# Substitutions in a minibinder against a Nudix hydrolase domain-containing protein

The target was a Nudix hydrolase domain-containing protein.

Target sequence: MSDMTIPPSTHGAMAIITNGAGRYLMHLRDDIPGIAWPGHWSTLGGGCEEGEAPREAIVRELQEEAGLTVEGLTEFCDAPDVNGSGQYLTFFSAIWEGDPRALTLTEGQELDWVAPERWDALLIPGFVLEILHRHRTTTS

Starting binder sequence: NGMSEAYRAEVEERIEEVERLYQAIRERMIRLGSPALPEFEREAEAILEALREQAREGAPREKVERYFRVFDRQLKKRLRRLERAQ

Computed backbone of the complex, before any changes:
Amino acid sequence: MSDMTIPPSTHGAMAIITNGAGRYLMHLRDDIPGIAWPGHWSTLGGGCEEGEAPREAIVRELQEEAGLTVEGLTEFCDAPDVNGSGQYLTFFSAIWEGDPRALTLTEGQELDWVAPERWDALLIPGFVLEILHRHRTTTS
Amino acid sequence: NGMSEAYRAEVEERIEEVERLYQAIRERMIRLGSPALPEFEREAEAILEALREQAREGAPREKVERYFRVFDRQLKKRLRRLERAQ
């Protein structure tokens, strides 16, 4: 009989957060070696801990990275990050009206409201940009 | 780079401290058979090499401190995950 190989955990969660002006909360990742998508703009999020559901992970990651608590996180879609972290990511959606510059950012370079018209001028992972466009067209 | 001698020595000592923490966490992951070990090793060793290069170059303090901050966060996150798994 074949040997059973247990694959490593590869699940994570991301948050698509918007405000009433239709802007997206975007996060400029650190530009350092060893991390996924260095120096790219993306959404907040991260990998699930062992045994952690994606919803638990995104709540924890928002708090850890930005001290941010948001209500109404709902699943939007799933996608693999083949060329970056290698994780299978669950994207959540929520609305938040706060000022990201008032938050304490503990990871990454910047956190800011970005109008969709600015996305083409930013370095965004391709699969994330595709998801952001999909989100905009399904939730506008 | 005369300014760098005392500063470089400080940085090298801190690199040794964080490397000791890294190795302790790594050894626990090995003992537990953690499936996250290869990714953790790859990320941690890349950052350590970058820190050593910064020390050799005499990089500005703010850049060095940023790399230490990121690395310390990564190590503490991994440690918390290991403790939760126990």

All structures and effects on binding described here were inferred by computation, not observed in experiments.

## 1. R66Q and Y67F

R66Q with Y67F, both in helix 3, left predicted binding about level with the starting design, which remained the parent. Binder Arg66 had only grazed target Asp31, and Gln66 made no lasting contact. Phe67 rested against target Ile32 and Pro33 just as Tyr67 had, suggesting that this nonpolar patch used the aromatic ring and had little need for the hydroxyl.

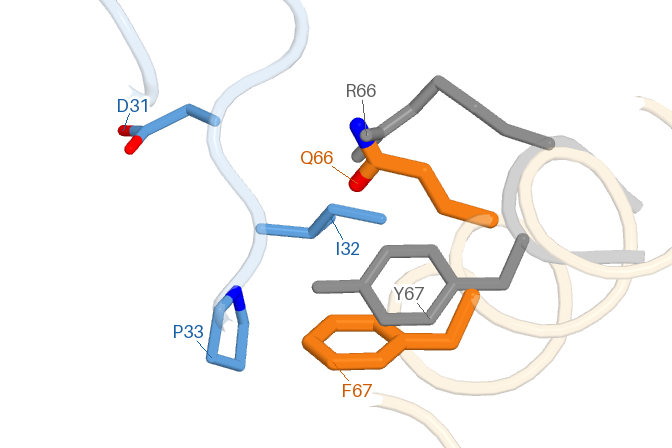
Y67F and R66Q with target Asp31, Ile32 and Pro33, showing old side chains in gray, new ones in orange and target residues in blue. Each close-up shows one of several predicted models, with close polar atoms joined by dashes; the text goes by what most predictions agree on, which may be fewer bonds.

## 2. A46S and R73P

The calculation strongly disfavored A46S with R73P. In the parent, Ala46 in helix 2 brushed target Pro33 and Gly34. Arg73 in helix 3 formed a salt bridge to target Asp30, hydrogen-bonded to the Thr106 backbone and lay against Thr106 and Glu107. The mutant could not be placed reliably on the target. Proline cannot supply those polar contacts and tends to break helices, making it the likelier cause, although the serine may have contributed.

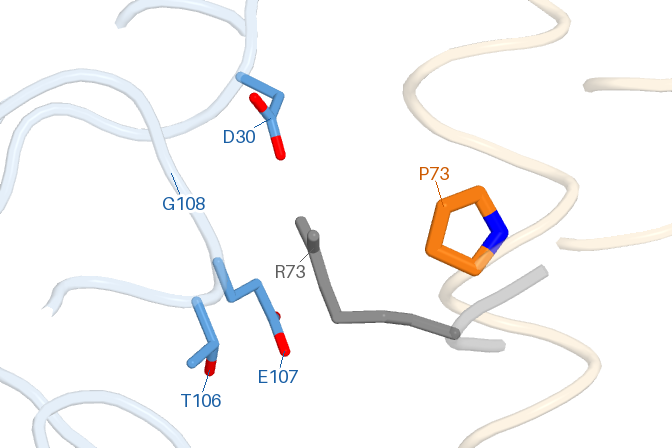
R73P with target Asp30, Thr106, Glu107 and Gly108.

## 3. A46V and R80Q

Combining A46V with R80Q made little difference to predicted binding, and the parent was kept. The larger Val46 settled against target Pro33 and Gly34, but binder Ala50 lost its contact with Pro33, so the changes may have offset each other. In helix 3, Gln80 gave up only the marginal contact that Arg80 had made with target Glu64.

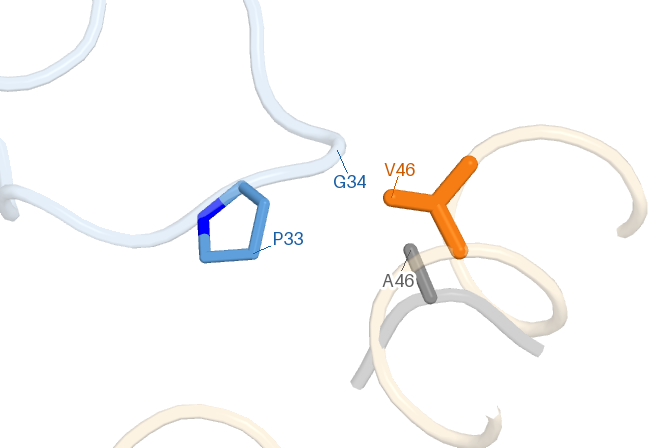
A46V with target Pro33 and Gly34.

## 4. K77E and R84S

Predicted binding was far weaker with K77E and R84S, both in helix 3, and no dependable complex emerged. Binder Lys77 had formed a salt bridge with target Glu107, whereas Arg84 had sat near the like charge of target Arg60. Removing that repulsion should have been harmless, so suspicion fell on K77E, which would set one carboxylate against another.

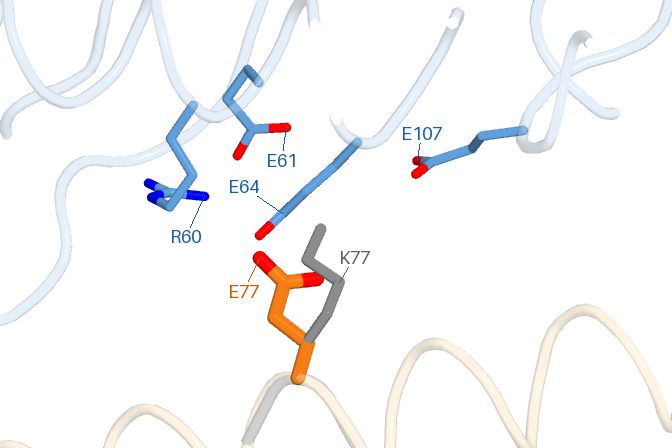
K77E, overlaid on the parent's pose, with target Arg60, Glu61, Glu64 and Glu107.

## 5. E43D and K77E

The mutant carrying E43D and K77E was heavily disfavored by the calculation and had no well-defined binding mode. Binder Glu43 in helix 2 had leaned on target Gly34, which a shorter aspartate might reach less easily. The substitution shared with mutant 4 was K77E, however, again pointing to loss of the salt bridge to target Glu107.

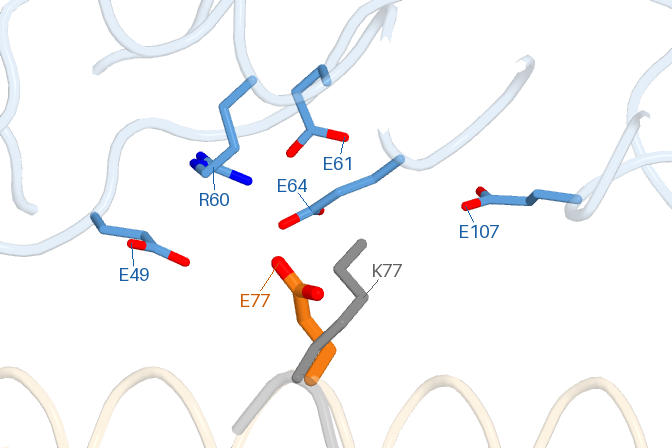
K77E with target Glu49, Arg60, Glu61, Glu64 and Glu107.

## 6. A46F and R81Y

A46F together with R81Y made predicted binding much weaker. Binder Arg81 in helix 3 had lain against target Glu49 and paired with its charge, which neutral tyrosine cannot do. Phenylalanine at binder position 46 may also have been too bulky beside target Pro33 and Gly34. Without a trustworthy model of the complex, neither explanation could be checked.

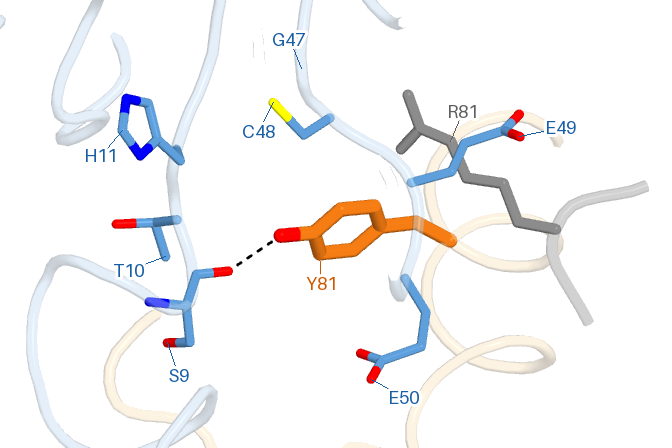
R81Y with target Ser9, Thr10, His11, Gly47, Cys48, Glu49 and Glu50.

## 7. V18L and A24E

With V18L and A24E, predicted binding was stronger, and this mutant became the parent. Neither helix 1 position made steady contact with the target before or after substitution.

Elsewhere, binder Ala46 gained packing against target Gly34, and binder Ile47 against Ile35. The binder's Glu43 and Ala50 lost their contacts with Gly34 and Pro33, respectively, and its Arg84 was no longer close to target Arg60. Leucine suits a helix better than valine and might have adjusted the fold, but the contacts did not directly explain the gain.

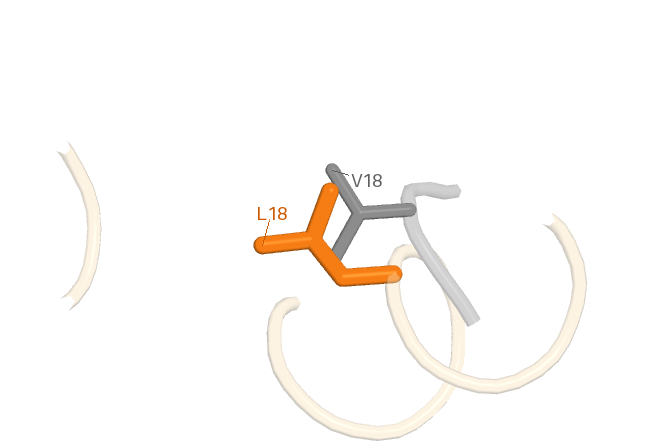
V18L, with no target residue near enough to be drawn.

## 8. S34R and R81D

S34R plus R81D was strongly disfavored in the calculation relative to the new parent. Binder Ser34, in a loop, had no regular partner on the target. Arg81, although near target Arg60, had formed salt bridges with Glu49, Glu61 and Glu64. The mutant yielded no convincing complex, plausibly because aspartate turned those attractions into repulsion, though an effect of S34R could not be excluded.

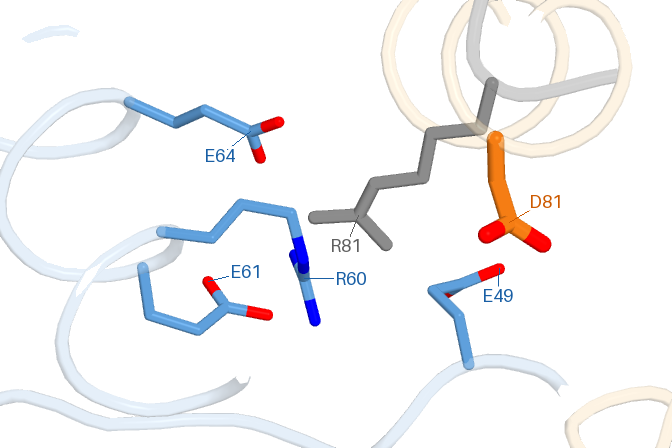
R81D, overlaid on the parent's pose, with target Glu49, Arg60, Glu61 and Glu64.

## 9. L32K and K77E

Far weaker predicted binding followed from L32K with K77E, and the binder's placement became uncertain. Its Leu32 in helix 1 had only skimmed target Glu50, while Lys77 had still paired with target Glu107. A lysine near Glu50 should be electrostatically acceptable, leaving the charge reversal at 77 as the simpler explanation.

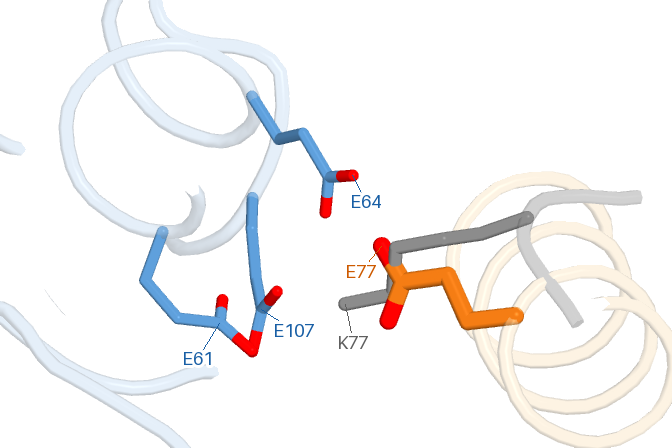
K77E with target Glu61, Glu64 and Glu107.

## 10. L32Q and A36N

The calculation was essentially indifferent to L32Q with A36N, so neither was carried forward. Binder Gln32 touched target Glu50 as lightly as leucine had. In helix 2, where Ala36 had made no steady contact, Asn36 hydrogen-bonded to target Glu49 and the Cys48 backbone. Meanwhile, binder Arg81 lost its packing against Glu49. That loss, or the cost of stripping water from polar groups, may have cancelled the benefit of the new bonds.

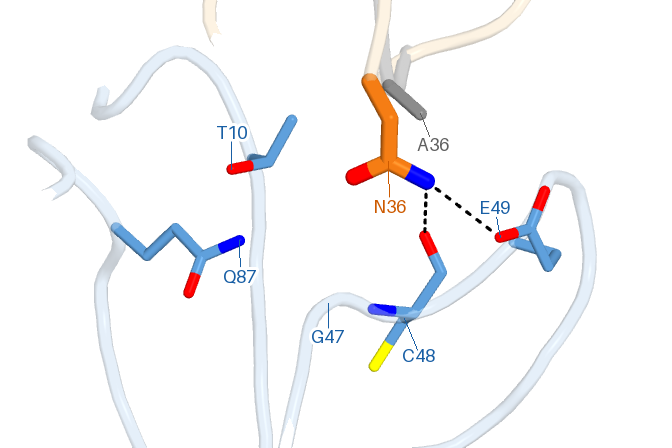
A36N with target Thr10, Gly47, Cys48, Glu49 and Gln87.

## 11. Y67F and K77E

Pairing Y67F with K77E gave much weaker predicted binding and no reliable bound arrangement. In mutant 1, phenylalanine had preserved the contacts of binder Tyr67 with target Ile32 and Pro33. By contrast, every mutant with K77E had fared very badly, whatever accompanied it. This strongly suggested that an acid was poorly tolerated opposite target Glu107, although K77E was not tested alone.

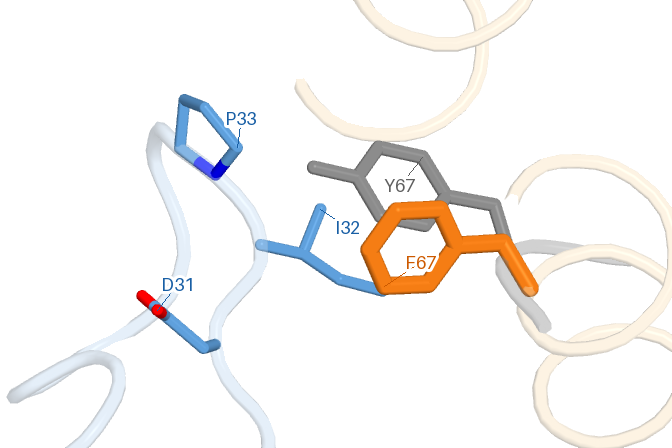
Y67F, overlaid on the parent's pose, with target Asp31, Ile32 and Pro33.

## 12. R78K and R81Y

R78K and R81Y, both in helix 3, were disfavored by the calculation. Binder Lys78 kept the salt bridge that Arg78 had made with target Glu49. Tyr81 lay against target Glu49 and Arg60 but forfeited the arginine's salt bridges to Glu49, Glu61 and Glu64.

New packing appeared between binder Ile47, Ala50 and Lys77 and target Gly34, Pro33 and Glu64, respectively. It apparently did not make up for the lost charge pairing on this acidic surface.

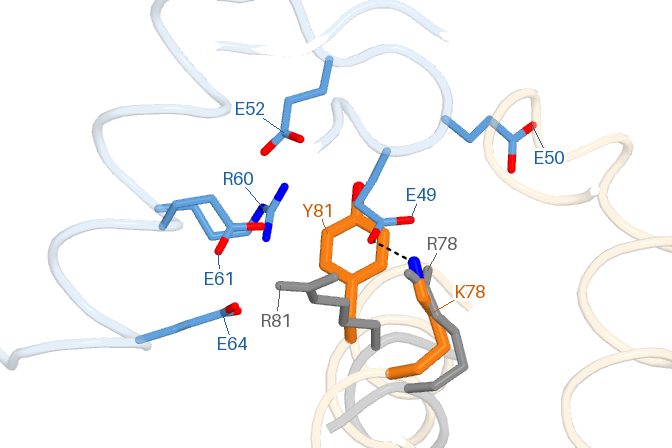
R81Y and R78K with target Glu49, Glu50, Glu52, Arg60, Glu61 and Glu64.

## 13. S34F and R73A

Binding was predicted to be weaker for S34F with R73A. Binder Phe34 gained only a glancing contact with target Glu50. In this parent, Arg73 had merely brushed target Thr106, and alanine lost even that.

The wider interface also shifted. Binder Pro35, Ala46 and Ile47 came away from target Glu50, Gly34 and Ile35, respectively, while binder Ala50 met Pro33 and Arg84 formed a salt bridge with target Glu49. This rearrangement may have mattered more than the small local changes.

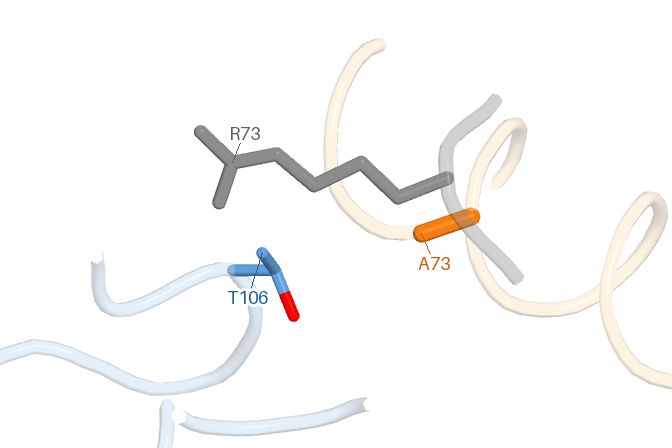
R73A with target Thr106.

## 14. A46Y and R73W

A46Y with R73W was sharply disfavored by the calculation, which found no credible binding geometry. Binder Ala46 had sat against target Gly34, and Arg73 had been at the edge of target Thr106. Either large ring could have crowded these target loops. The similar result with A46F in mutant 6 suggested a size limit at 46, though both mutants carried another suspect substitution.

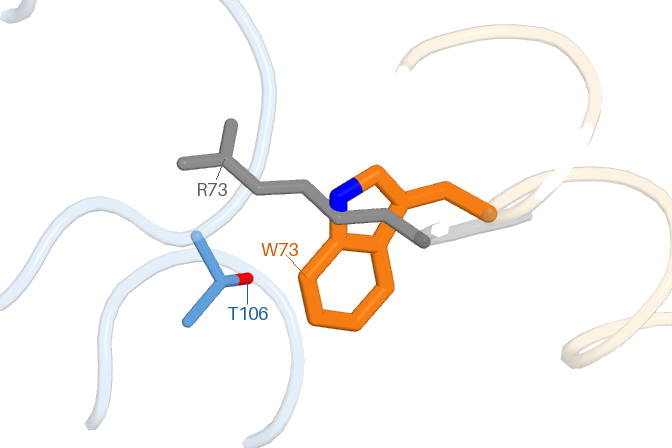
R73W with target Thr106.

## 15. A46I and Q74R

The calculation favored A46I with Q74R, and both passed into a new parent. Binder Ile46 covered target Pro33 as well as Gly34. In helix 3, Gln74 had lacked a steady partner, but Arg74 lay along target Ile35 and formed a salt bridge with Glu107. Arginine suits such a site because it offers a nonpolar stem and a charged tip.

Binder Arg66 also gained a hydrogen bond to the target Asp31 backbone, while binder Ile47 lost contact with Ile35. Valine at 46 had made similar contacts without a net gain in mutant 3, so Arg74 may have contributed more, but the effects were not separated.

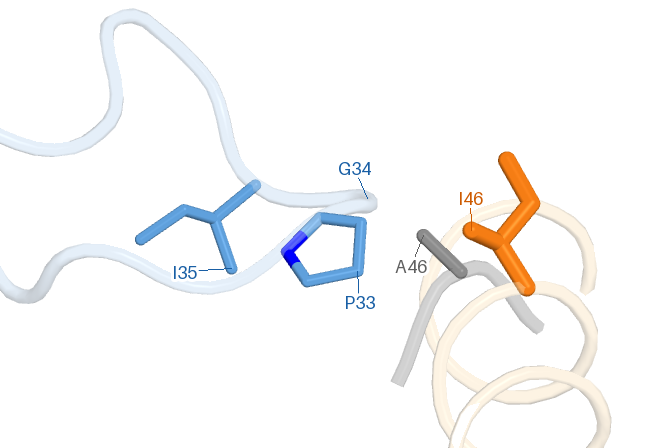
A46I with target Pro33, Gly34 and Ile35.

## 16. E12I and R73H

E12I and R73H produced stronger predicted binding and were both retained in the parent. Binder position 12 in helix 1 made no steady target contact as either residue. Arg73 had rested on target Thr106 and hydrogen-bonded to its backbone, whereas His73 lay against both Thr106 and Glu107 and hydrogen-bonded to Glu107. The compact polar ring may have fitted this loop better, although an indirect contribution from Ile12 remained possible.

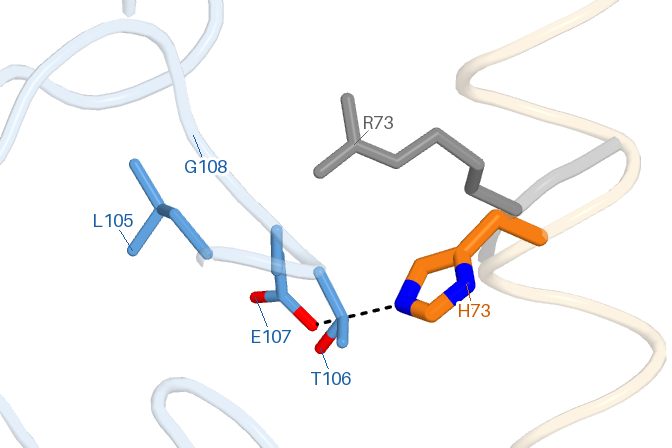
R73H with target Leu105, Thr106, Glu107 and Gly108.

## 17. E43L and R78K

For E43L with R78K, predicted binding was far weaker, and the parent stood. Binder Leu43 contacted target Gly34 and Ile35 as Glu43 had, and neither Arg78 nor Lys78 engaged the target steadily. Binder Pro35 lost its contact with target Thr10, but His73 gained a hydrogen bond to the target Thr106 backbone and Arg84 was no longer near target Arg60. These modest changes did not explain so large a drop.

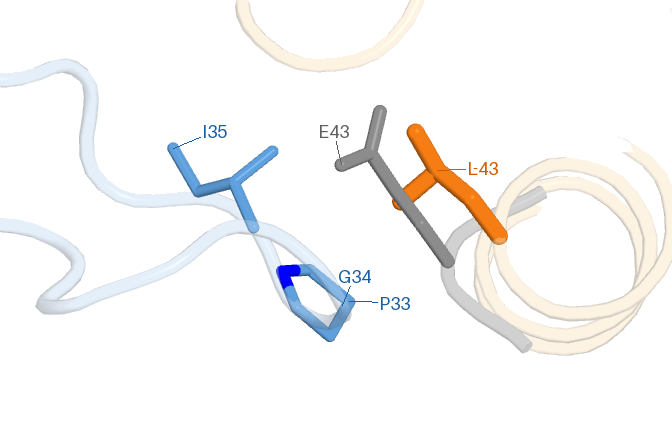
E43L with target Pro33, Gly34 and Ile35.

## The final design and what the target wants

The best design was mutant 16, carrying E12I, V18L, A24E, A46I, R73H and Q74R. Its predicted binding was far stronger than that of the starting design, and its interface was modelled with confidence.

Final binder sequence: NGMSEAYRAEVIERIEELERLYQEIRERMIRLGSPALPEFEREAEIILEALREQAREGAPREKVERYFRVFDHRLKKRLRRLERAQ

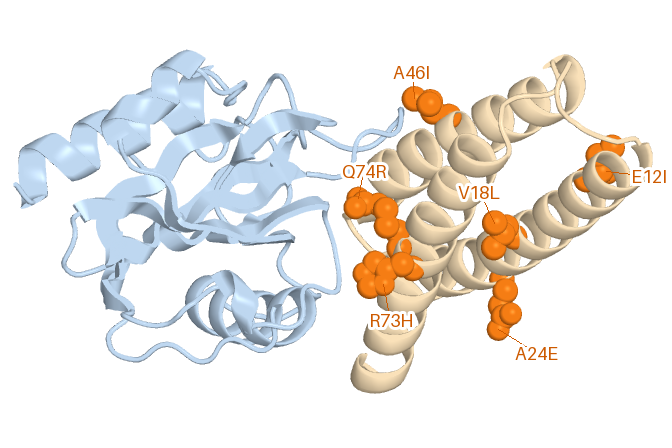
The final complex, with the target in pale blue, the binder in pale orange and side chains that differ from the start as orange spheres.

The predictions favored positive charge along helix 3, facing the target's glutamates. In the final model, binder Arg74 paired with target Glu107, Lys77 with Glu61, Glu65 and Glu107, Arg81 with Glu49 and Glu61, and Arg84 with Glu64. At binder position 73, they favored a side chain able to hydrogen-bond to target Thr106 or Glu107, with histidine in the best design.

They also favored nonpolar packing around the target loop from Ile32 to Ile35, supplied by binder Ile46, Ile47, Val70 and an aromatic ring at 67. A medium-sized branched residue suited position 46. Glu43 and the helix 1 substitutions appeared worth keeping, though their roles were unclear.

Above all, the calculations argued against acidic residues at binder positions 77 and, on thinner evidence, 81. Mutants with tyrosine at 81, an aromatic residue at 46, or proline, alanine or tryptophan at 73 were also disfavored, although each carried a second substitution that could have shared responsibility.